Target, a bacterial DUF2493 domain-containing protein: MRVFVCGGRGFTDRESLRSALDRIASGARIDVVIHGDAAGADRLAGEWARLSGIRELAFPADWERHGRAAGPIRNRRMLVEGEPDLVVAFPGGRGTANMMRQARAAGVPVLEPITASGETSGR

Starting binder, a 117-residue nanobody (VHH): QLQLVESGGGLVQAGGSLRLSCTASGSANRMGWFRQGPGKEREFVAVIFIDSGLTFYVDSVKGRFTISRDNAKNTLYLQMNSLKSEDTAVYYCAAGTRYSGSGGQYWGKGTRVTVSS

Folding the sequences together gives this model.
């Protein structure tokens, strides 16, 4: 399973991220963790992958080449080149909302472990 | 290339139940359901990963909806219980395959579910 993680640059809740990813890993082998190489959720996902011995695939945005379009271009690249089976989205801003919208349009399931209910999603 | 045919939509009263079906013409690595309500963007509902049997649900349907498959019939099901008016939507079967860099993503035509109060 190829798992894409996104969330806000200000997301710091490592325990909730670990709990969500550990739960997924307990049910299926994770072959790669995919992220946008930003601060916050992306960094925590990379740390989790390394501690778990799981390969990571980072897609940094090229702000120098693409300016304001770098984020959306990188998000599309992650879907096309990363080929995620599942998106795990943590709380974030407009960039995270854009990523979730693109994933849904592409038919990639999107899980939000920390939702309005405040509970971690079971499965 | 992969074709998905949904059935089982209809009109049902709030608190009622409905079972959707989706027959696939070939193999996929995941199958699931998305829905689009009136004036809303398409949202994820449920998925099953074929090899592992692992399932995930959007929180709003957890405990009420159950995704399952019959491998012999190559058919995906969504059992929807305790239906609410906010479940009113066109439900789309979706399947993912891994062929090329873009991956194969396939959609059914959709089946309408209307939950009356």
């Amino acid at each position: 399973m190829r798992v894409f993680v996104c969330g806000g640059r200000g997301f710091t809740d490592r325990e909730s991220l670990r709990s969500a990813l550990d739960r997924i890993a307990s049910g299926a082998r994770i072959d790669v963790v995919i992220h946008g190489d930003a601060a916050g959720a992306d960094r925590l996902a990379g740390e989790w992958a390394r501690l778990s011995g799981i390969r990571e695939l980072a897609f940094p945005a090229d702000w120098e080449r693409h300016g304001r379009a770098a984020g959306p271009i990188r998000n599309r690249r992650m879907l096309v080149e990363g080929e995620p089976d599942l998106v795990v989205a943590f709380p974030g801003g407009r960039g995270t909302a854009n990523m979730m919208r693109q994933a849904r349009a592409a038919g990639v399931p999107v899980l939000e472990p920390i939702t309005a209910s405040g509970e971690t999603s079971g499965r | 290339q992969l074709q998905l045919v949904e059935s089982g939509g209809g009109l049902v009263q709030a608190g009622g139940s409905l079972r959707l079906s989706c027959t696939a013409s070939g193999s996929a690595n995941r199958m699931g359901w998305f829905r689009q309500g009136p004036g809303k963007e398409r949202e994820f509902v449920a998925v099953i990963f074929i090899d592992s049997g692992l399932t995930f649900y959007v929180d709003s349907v957890k405990g009420r909806f159950t995704i399952s498959r019959d491998n012999a019939k190559n058919t995906l099901y969504l059992q929807m219980n305790s239906l609410k008016s906010e479940d009113t939507a066109v439900y789309y079967c979706a399947a993912g395959t891994r062929y090329s860099g873009s991956g194969g993503q396939y959609w059914g035509k959709g089946t309408r579910v209307t939950v009356s109060s």

The site on the target combined a hydrophobic patch (M1, I24, L86, P109 and L111), an acidic loop bearing E83 and D85, and a helix carrying R101 and R104 that led into a loop at G107. Residues were numbered sequentially along each chain, not by an antibody scheme. All structures and outcomes were computed, and none was measured. Each mutant carried swaps in the binder and was compared with the best design so far, called the reference, which at first was the starting nanobody.

## Mutant 1: R30K and G101L

Binder R30 formed a salt bridge with target D85 and lay against target P109, while binder G101 grazed target V80 and E83. For R30K with G101L, the predicted effect on binding was strongly unfavorable. The mutant could not be placed reliably on the target. Lysine kept the charge but may have been a poor substitute for arginine's flat guanidinium group, although the added leucine could also have contributed.

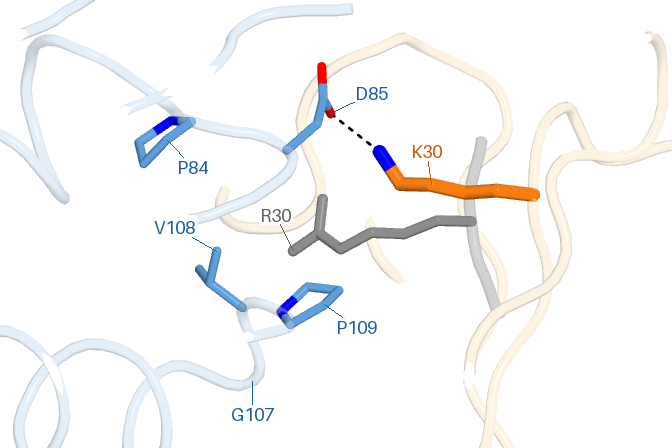
R30K, with the old side chain in gray, the new one in orange, and target residues including D85 and P109 in blue. Here and below, any dashes link polar atoms that lie close in one sampled model; the discussion ignores those that don't recur across predictions.

## Mutant 2: G101H

G101H put an imidazole ring on the glycine that skirted target V80 and E83. Predicted affinity was roughly maintained, and the reference was kept. The histidine found no lasting partner, and a new contact between binder F34 and target V108 brought no evident benefit.

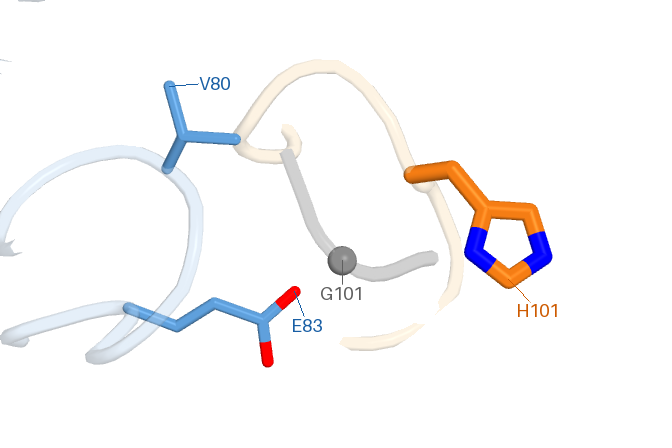
G101H beside target V80 and E83.

## Mutant 3: G101Q

G101Q placed a flexible amide at the same position near target V80 and E83. The swap appeared to have little effect on modelled binding and was not retained. Like histidine, glutamine made no persistent contact, suggesting that this peripheral position had room for polar side chains but gained nothing from them.

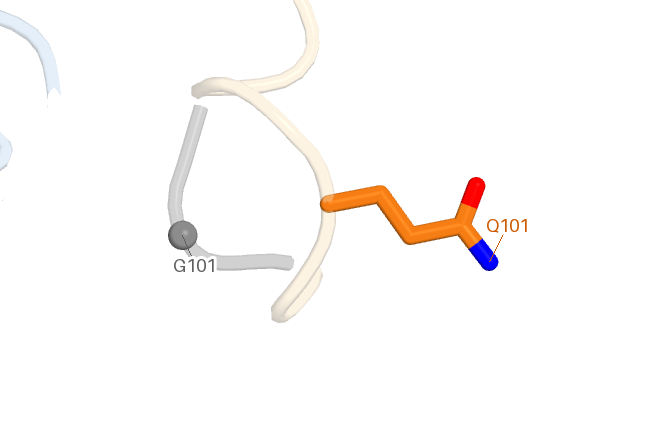
G101Q, with the old binder superimposed on the new pose.

## Mutant 4: T55W

T55W replaced a threonine that had no stable contact with the target. Predicted binding was weaker than that of the reference. The tryptophan did not engage the target either, so the contacts left the loss unexplained.

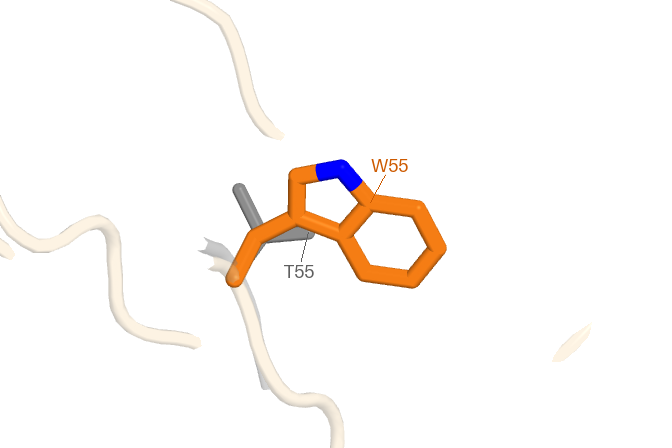
Close-up of T55W on the binder.

## Mutant 5: R98L and S100G

Binder R98 formed a salt bridge with target D85 while lying against the like-charged target R2, and binder S100 brushed target E83. All told, the R98L and S100G mutant was predicted to bind much more weakly. L98 lost touch with the target, whereas G100 kept its marginal contact. Binder Q105 gained a hydrogen bond to the backbone of target G107 but left target A106. The lost salt bridge probably outweighed any relief of charge repulsion, though neither swap was tested alone.

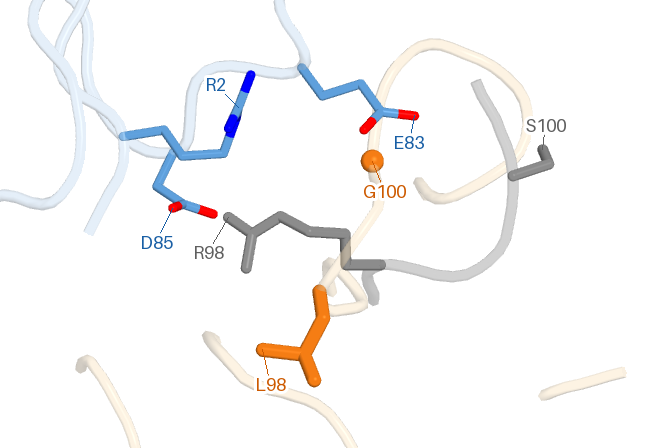
R98L and S100G with target R2, E83 and D85.

## Mutant 6: F56W

Binder F56 sat among target I24, L86 and L111. For F56W, the computed verdict on binding was strongly unfavorable, and no dependable pose emerged. The larger indole may not have fitted a hydrophobic surface that accommodated a phenyl ring.

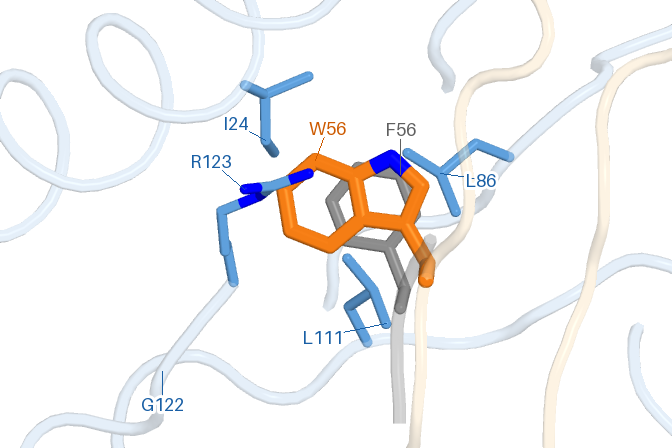
F56W with target residues including I24, L86 and L111.

## Mutant 7: V47F

V47F enlarged a valine that rested on target P109. Predicted affinity worsened sharply, and the binder's position became uncertain. Binder R30 and F44 already touched the same proline, so there was probably little room for another ring.

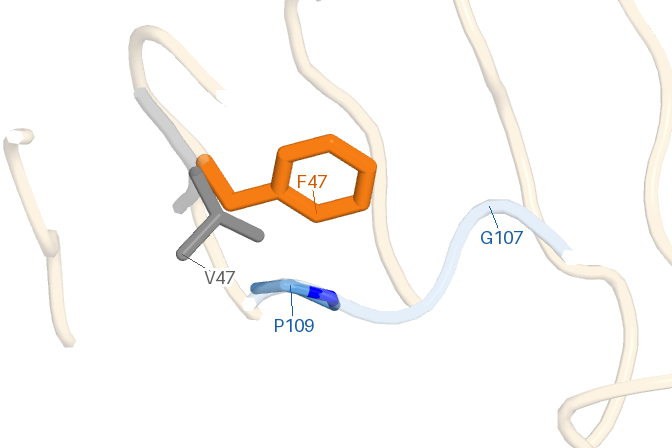
V47F beside target G107 and P109.

## Mutant 8: V47I, F56W and Q105A

Binder V47 contacted target P109, binder F56 met target I24, L86 and L111, and binder Q105 lay along target A106 and G107. Together, V47I, F56W and Q105A appeared to impair modelled binding severely. No reliable complex was obtained. F56W alone had done similar damage, so the other swaps could not be judged.

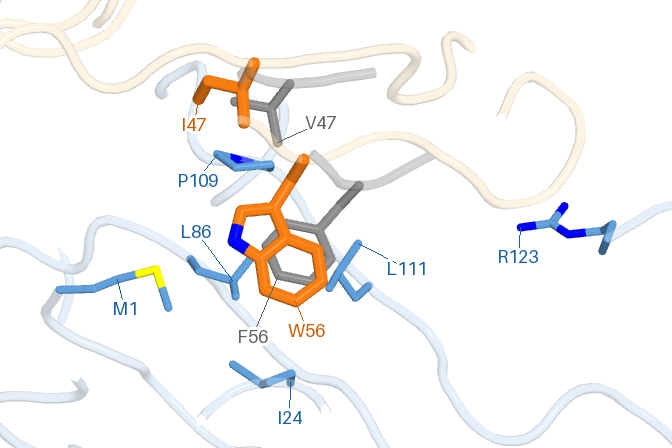
F56W and V47I with target residues including I24, L86, P109 and L111.

## Mutant 9: R30S, F49Y and S102E

Binder R30 paired with target D85 and touched target P109, binder F49 covered target M1 and D85, and binder S102 grazed target V80 and E83. With R30S, F49Y and S102E, predicted binding was far weaker than that of the reference. The pose was too uncertain to assign contacts. Removing the arginine's charge and adding a hydroxyl to a packed ring were both plausible causes.

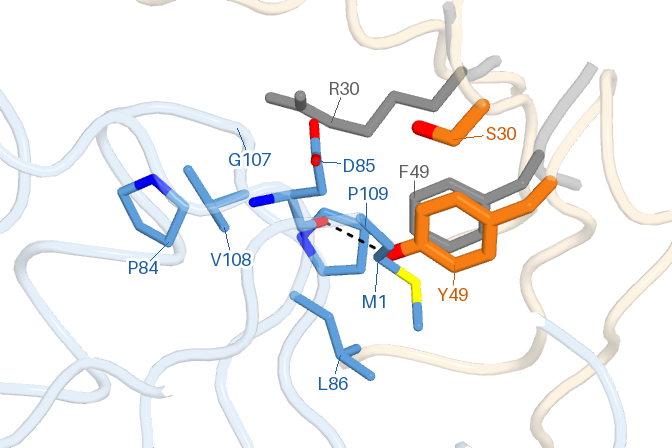
F49Y and R30S with target residues including M1, D85 and P109.

## Mutant 10: S102E and G103R

Binder S102 lightly touched target V80 and E83, and the backbone of binder G103 formed a hydrogen bond to target E83. Overall, the S102E and G103R mutant was predicted to bind more strongly, and it became the reference.

R103 lay against target E83 and formed a salt bridge with it, while E102 had no consistent partner. Binder R30 added packing against target D85, binder F34 reached target V108, and binder N29 lost its hydrogen bond to target D85. A new positive charge facing the acidic loop was the likeliest source of the gain, although the swaps were not separated.

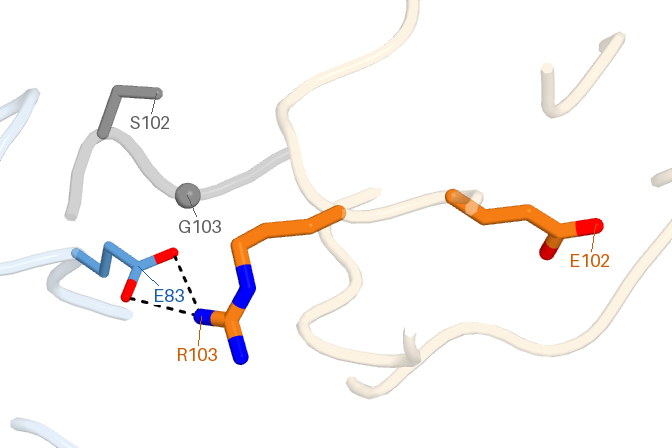
G103R and S102E near target E83, with the old binder superimposed on the new pose.

## Mutant 11: T97R

Binder T97 made no sustained contact with the target. For T97R, the predicted effect on binding was neutral, and the reference stood. The arginine also remained unengaged, suggesting that extra positive charge was of little use without an acidic partner in reach.

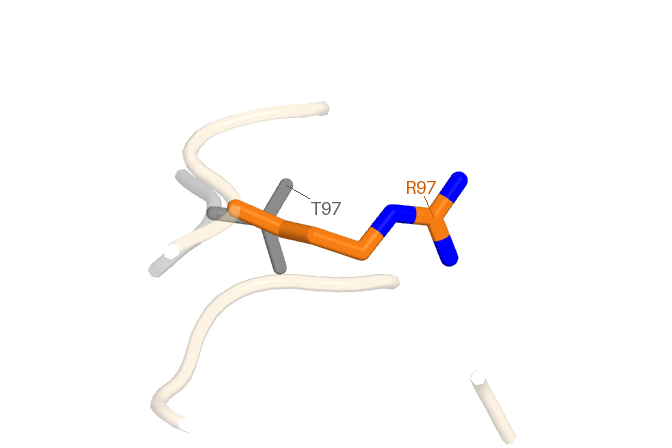
Close-up of T97R on the binder.

## Mutant 12: S52Y

S52Y replaced a serine that only just reached target G27 and A28. Predicted affinity improved, and this mutant became the reference. The tyrosine settled against target M1 and A28, and binder F49 gained contact with target L86, while binder Q105 withdrew from target A106. The ring probably extended the hydrophobic interface over surface that serine was too short to cover.

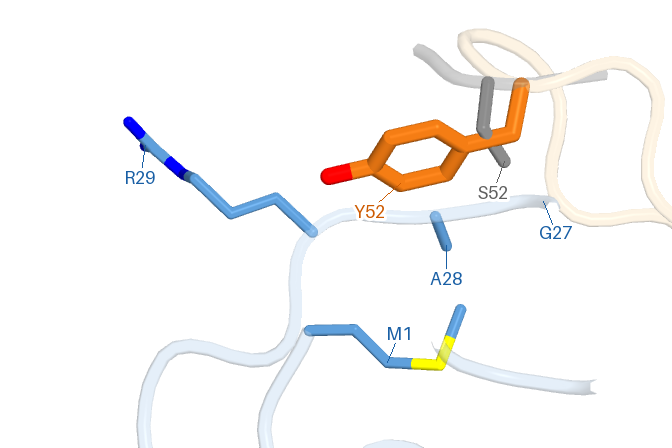
S52Y with target M1, G27, A28 and R29.

## Mutant 13: Y52S and L54F

Binder Y52 rested on target M1 and A28, while binder L54 now only skimmed target M1, G27 and A28. Y52S with L54F appeared to impair computed binding greatly. S52 returned to glancing contact, F54 pressed on target G27 and A28, and binder Q105 regained target A106. A ring at position 54 evidently did not replace the one at 52. The loss exceeded the earlier gain from S52Y, hinting that L54F carried a cost of its own.

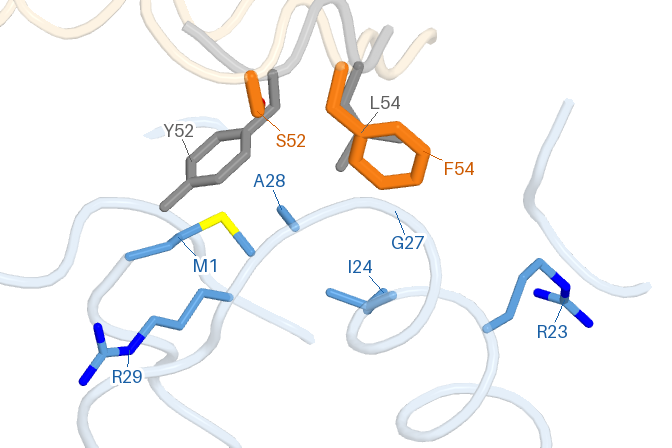
L54F and Y52S with target residues including M1, G27 and A28.

## Mutant 14: T97R, E102S and Q105V

Binder T97 and E102 had no regular partners on the target, and binder Q105 lay only loosely against target A106, G107 and V108. With T97R, E102S and Q105V, predicted binding was stronger than that of the reference, and all three swaps were carried forward.

V105 fitted against target G107, while R97 and S102 stayed unengaged. Binder R30 gained a hydrogen bond to the backbone of target G107, and binder F49 lost contact with target L86. A compact valine may have suited the exposed backbone at this glycine better than a long, polar glutamine. T97R had been neutral alone, but removing a glutamate near the target's acidic loop could also have helped.

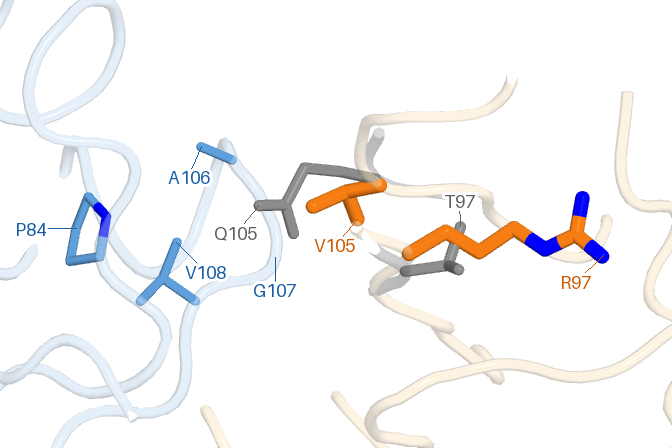
Q105V and T97R with target P84, A106, G107 and V108.

## Mutant 15: L54F, F56Y and V105G

Binder L54 brushed target M1, G27 and A28, binder F56 lay on target L86 and L111, and binder V105 met target G107. Taken together, L54F, F56Y and V105G were predicted to weaken binding greatly. The complex could not be modelled with confidence. A hydroxyl on the hydrophobic patch, lost valine packing and extra bulk at position 54 could each have contributed.

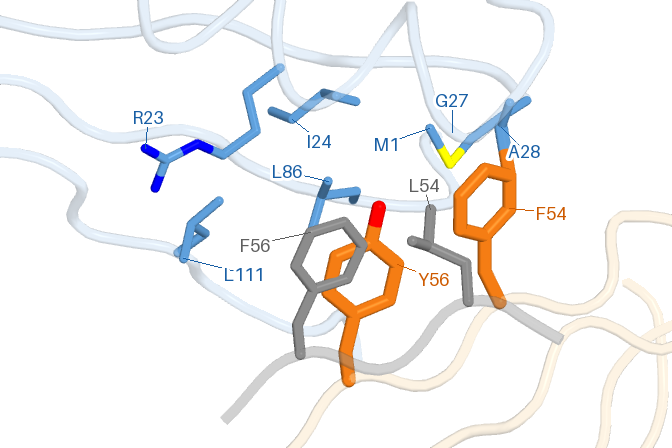
F56Y and L54F with target residues including G27, A28, L86 and L111.

## Mutant 16: R30G, L54N and F56M

Binder R30 now engaged target D85, P109 and the G107 backbone. Binder L54 remained at the fringe of target M1, G27 and A28, and binder F56 covered target L86 and L111. For R30G with L54N and F56M, the computed verdict on binding was strongly unfavorable. No trustworthy pose was found. This matched the earlier mutants that altered R30 or F56, although the share of each swap was unknown.

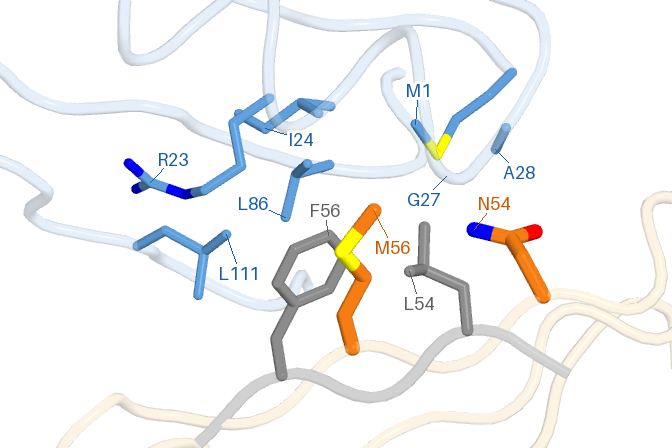
F56M and L54N with target residues including M1, A28, L86 and L111.

## Mutant 17: F49L and R103Q

F49L removed the ring lying on target M1 and D85, and R103Q neutralized the partner of target E83. Predicted affinity fell steeply. L49 retained only target M1, and Q103 made no lasting contact. Binder R30 also lost its salt bridge to target D85 and its packing against target D85 and P109. A new hydrogen bond from binder Y52 to the backbone of target M1, and closer contact of binder L54 with target M1 and A28, did not compensate. The loss probably reflected a loosened hold on the acidic loop, to which either swap could have contributed.

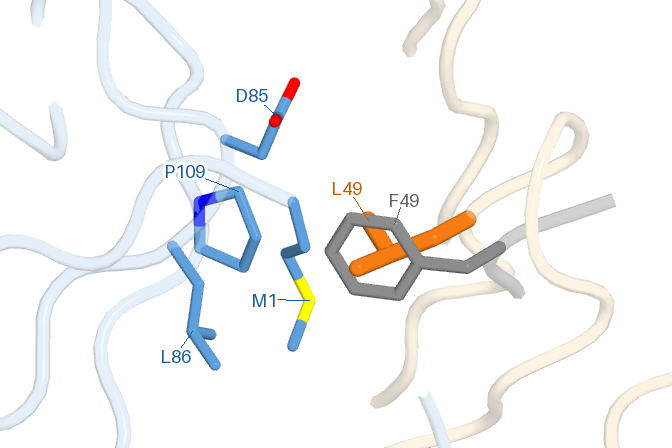
F49L with target M1, D85, L86 and P109.

## Final design and preferences of the site

Mutant 14 was the best design overall and was predicted to bind far more strongly than the starting nanobody. It differed from the start by S52Y, T97R, G103R and Q105V, position 102 having returned to serine.

Final sequence: QLQLVESGGGLVQAGGSLRLSCTASGSANRMGWFRQGPGKEREFVAVIFIDYGLTFYVDSVKGRFTISRDNAKNTLYLQMNSLKSEDTAVYYCAAGRRYSGSRGVYWGKGTRVTVSS

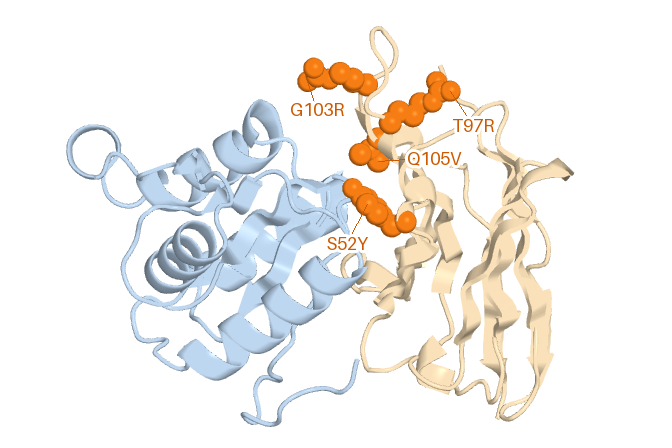
The final complex, with the target in pale blue, the binder in pale orange, and side chains that differ from the start as orange spheres.

The predictions favored arginines placed to reach the target's acidic loop, with binder R30 and R98 at target D85 and binder R103 at target E83. On the hydrophobic patch they favored binder F56 against target L86 and L111, binder F49 and Y52 around target M1, and the small binder V47 alongside F44 at target P109. Binder F34, W107 and a compact V105 covered target G107. At the rim, binder E41 paired with target R101, while binder R42, D59 and K62 formed hydrogen bonds with target A105, S121 and R123, respectively. These rim positions were never varied, nor were binder F34, F44 and W107.

The predictions disfavored larger aromatic side chains at binder positions 47, 55 and 56, and probably at 54. Every mutant that replaced R30, F49, R98 or R103 also fared much worse, though always in combination with other swaps. Polar swaps at positions 97 and 101 made little difference on their own. The favored binder thus kept its arginines on the acidic loop, preserved the close fit of V47 and F56, and extended its packing with a tyrosine at position 52.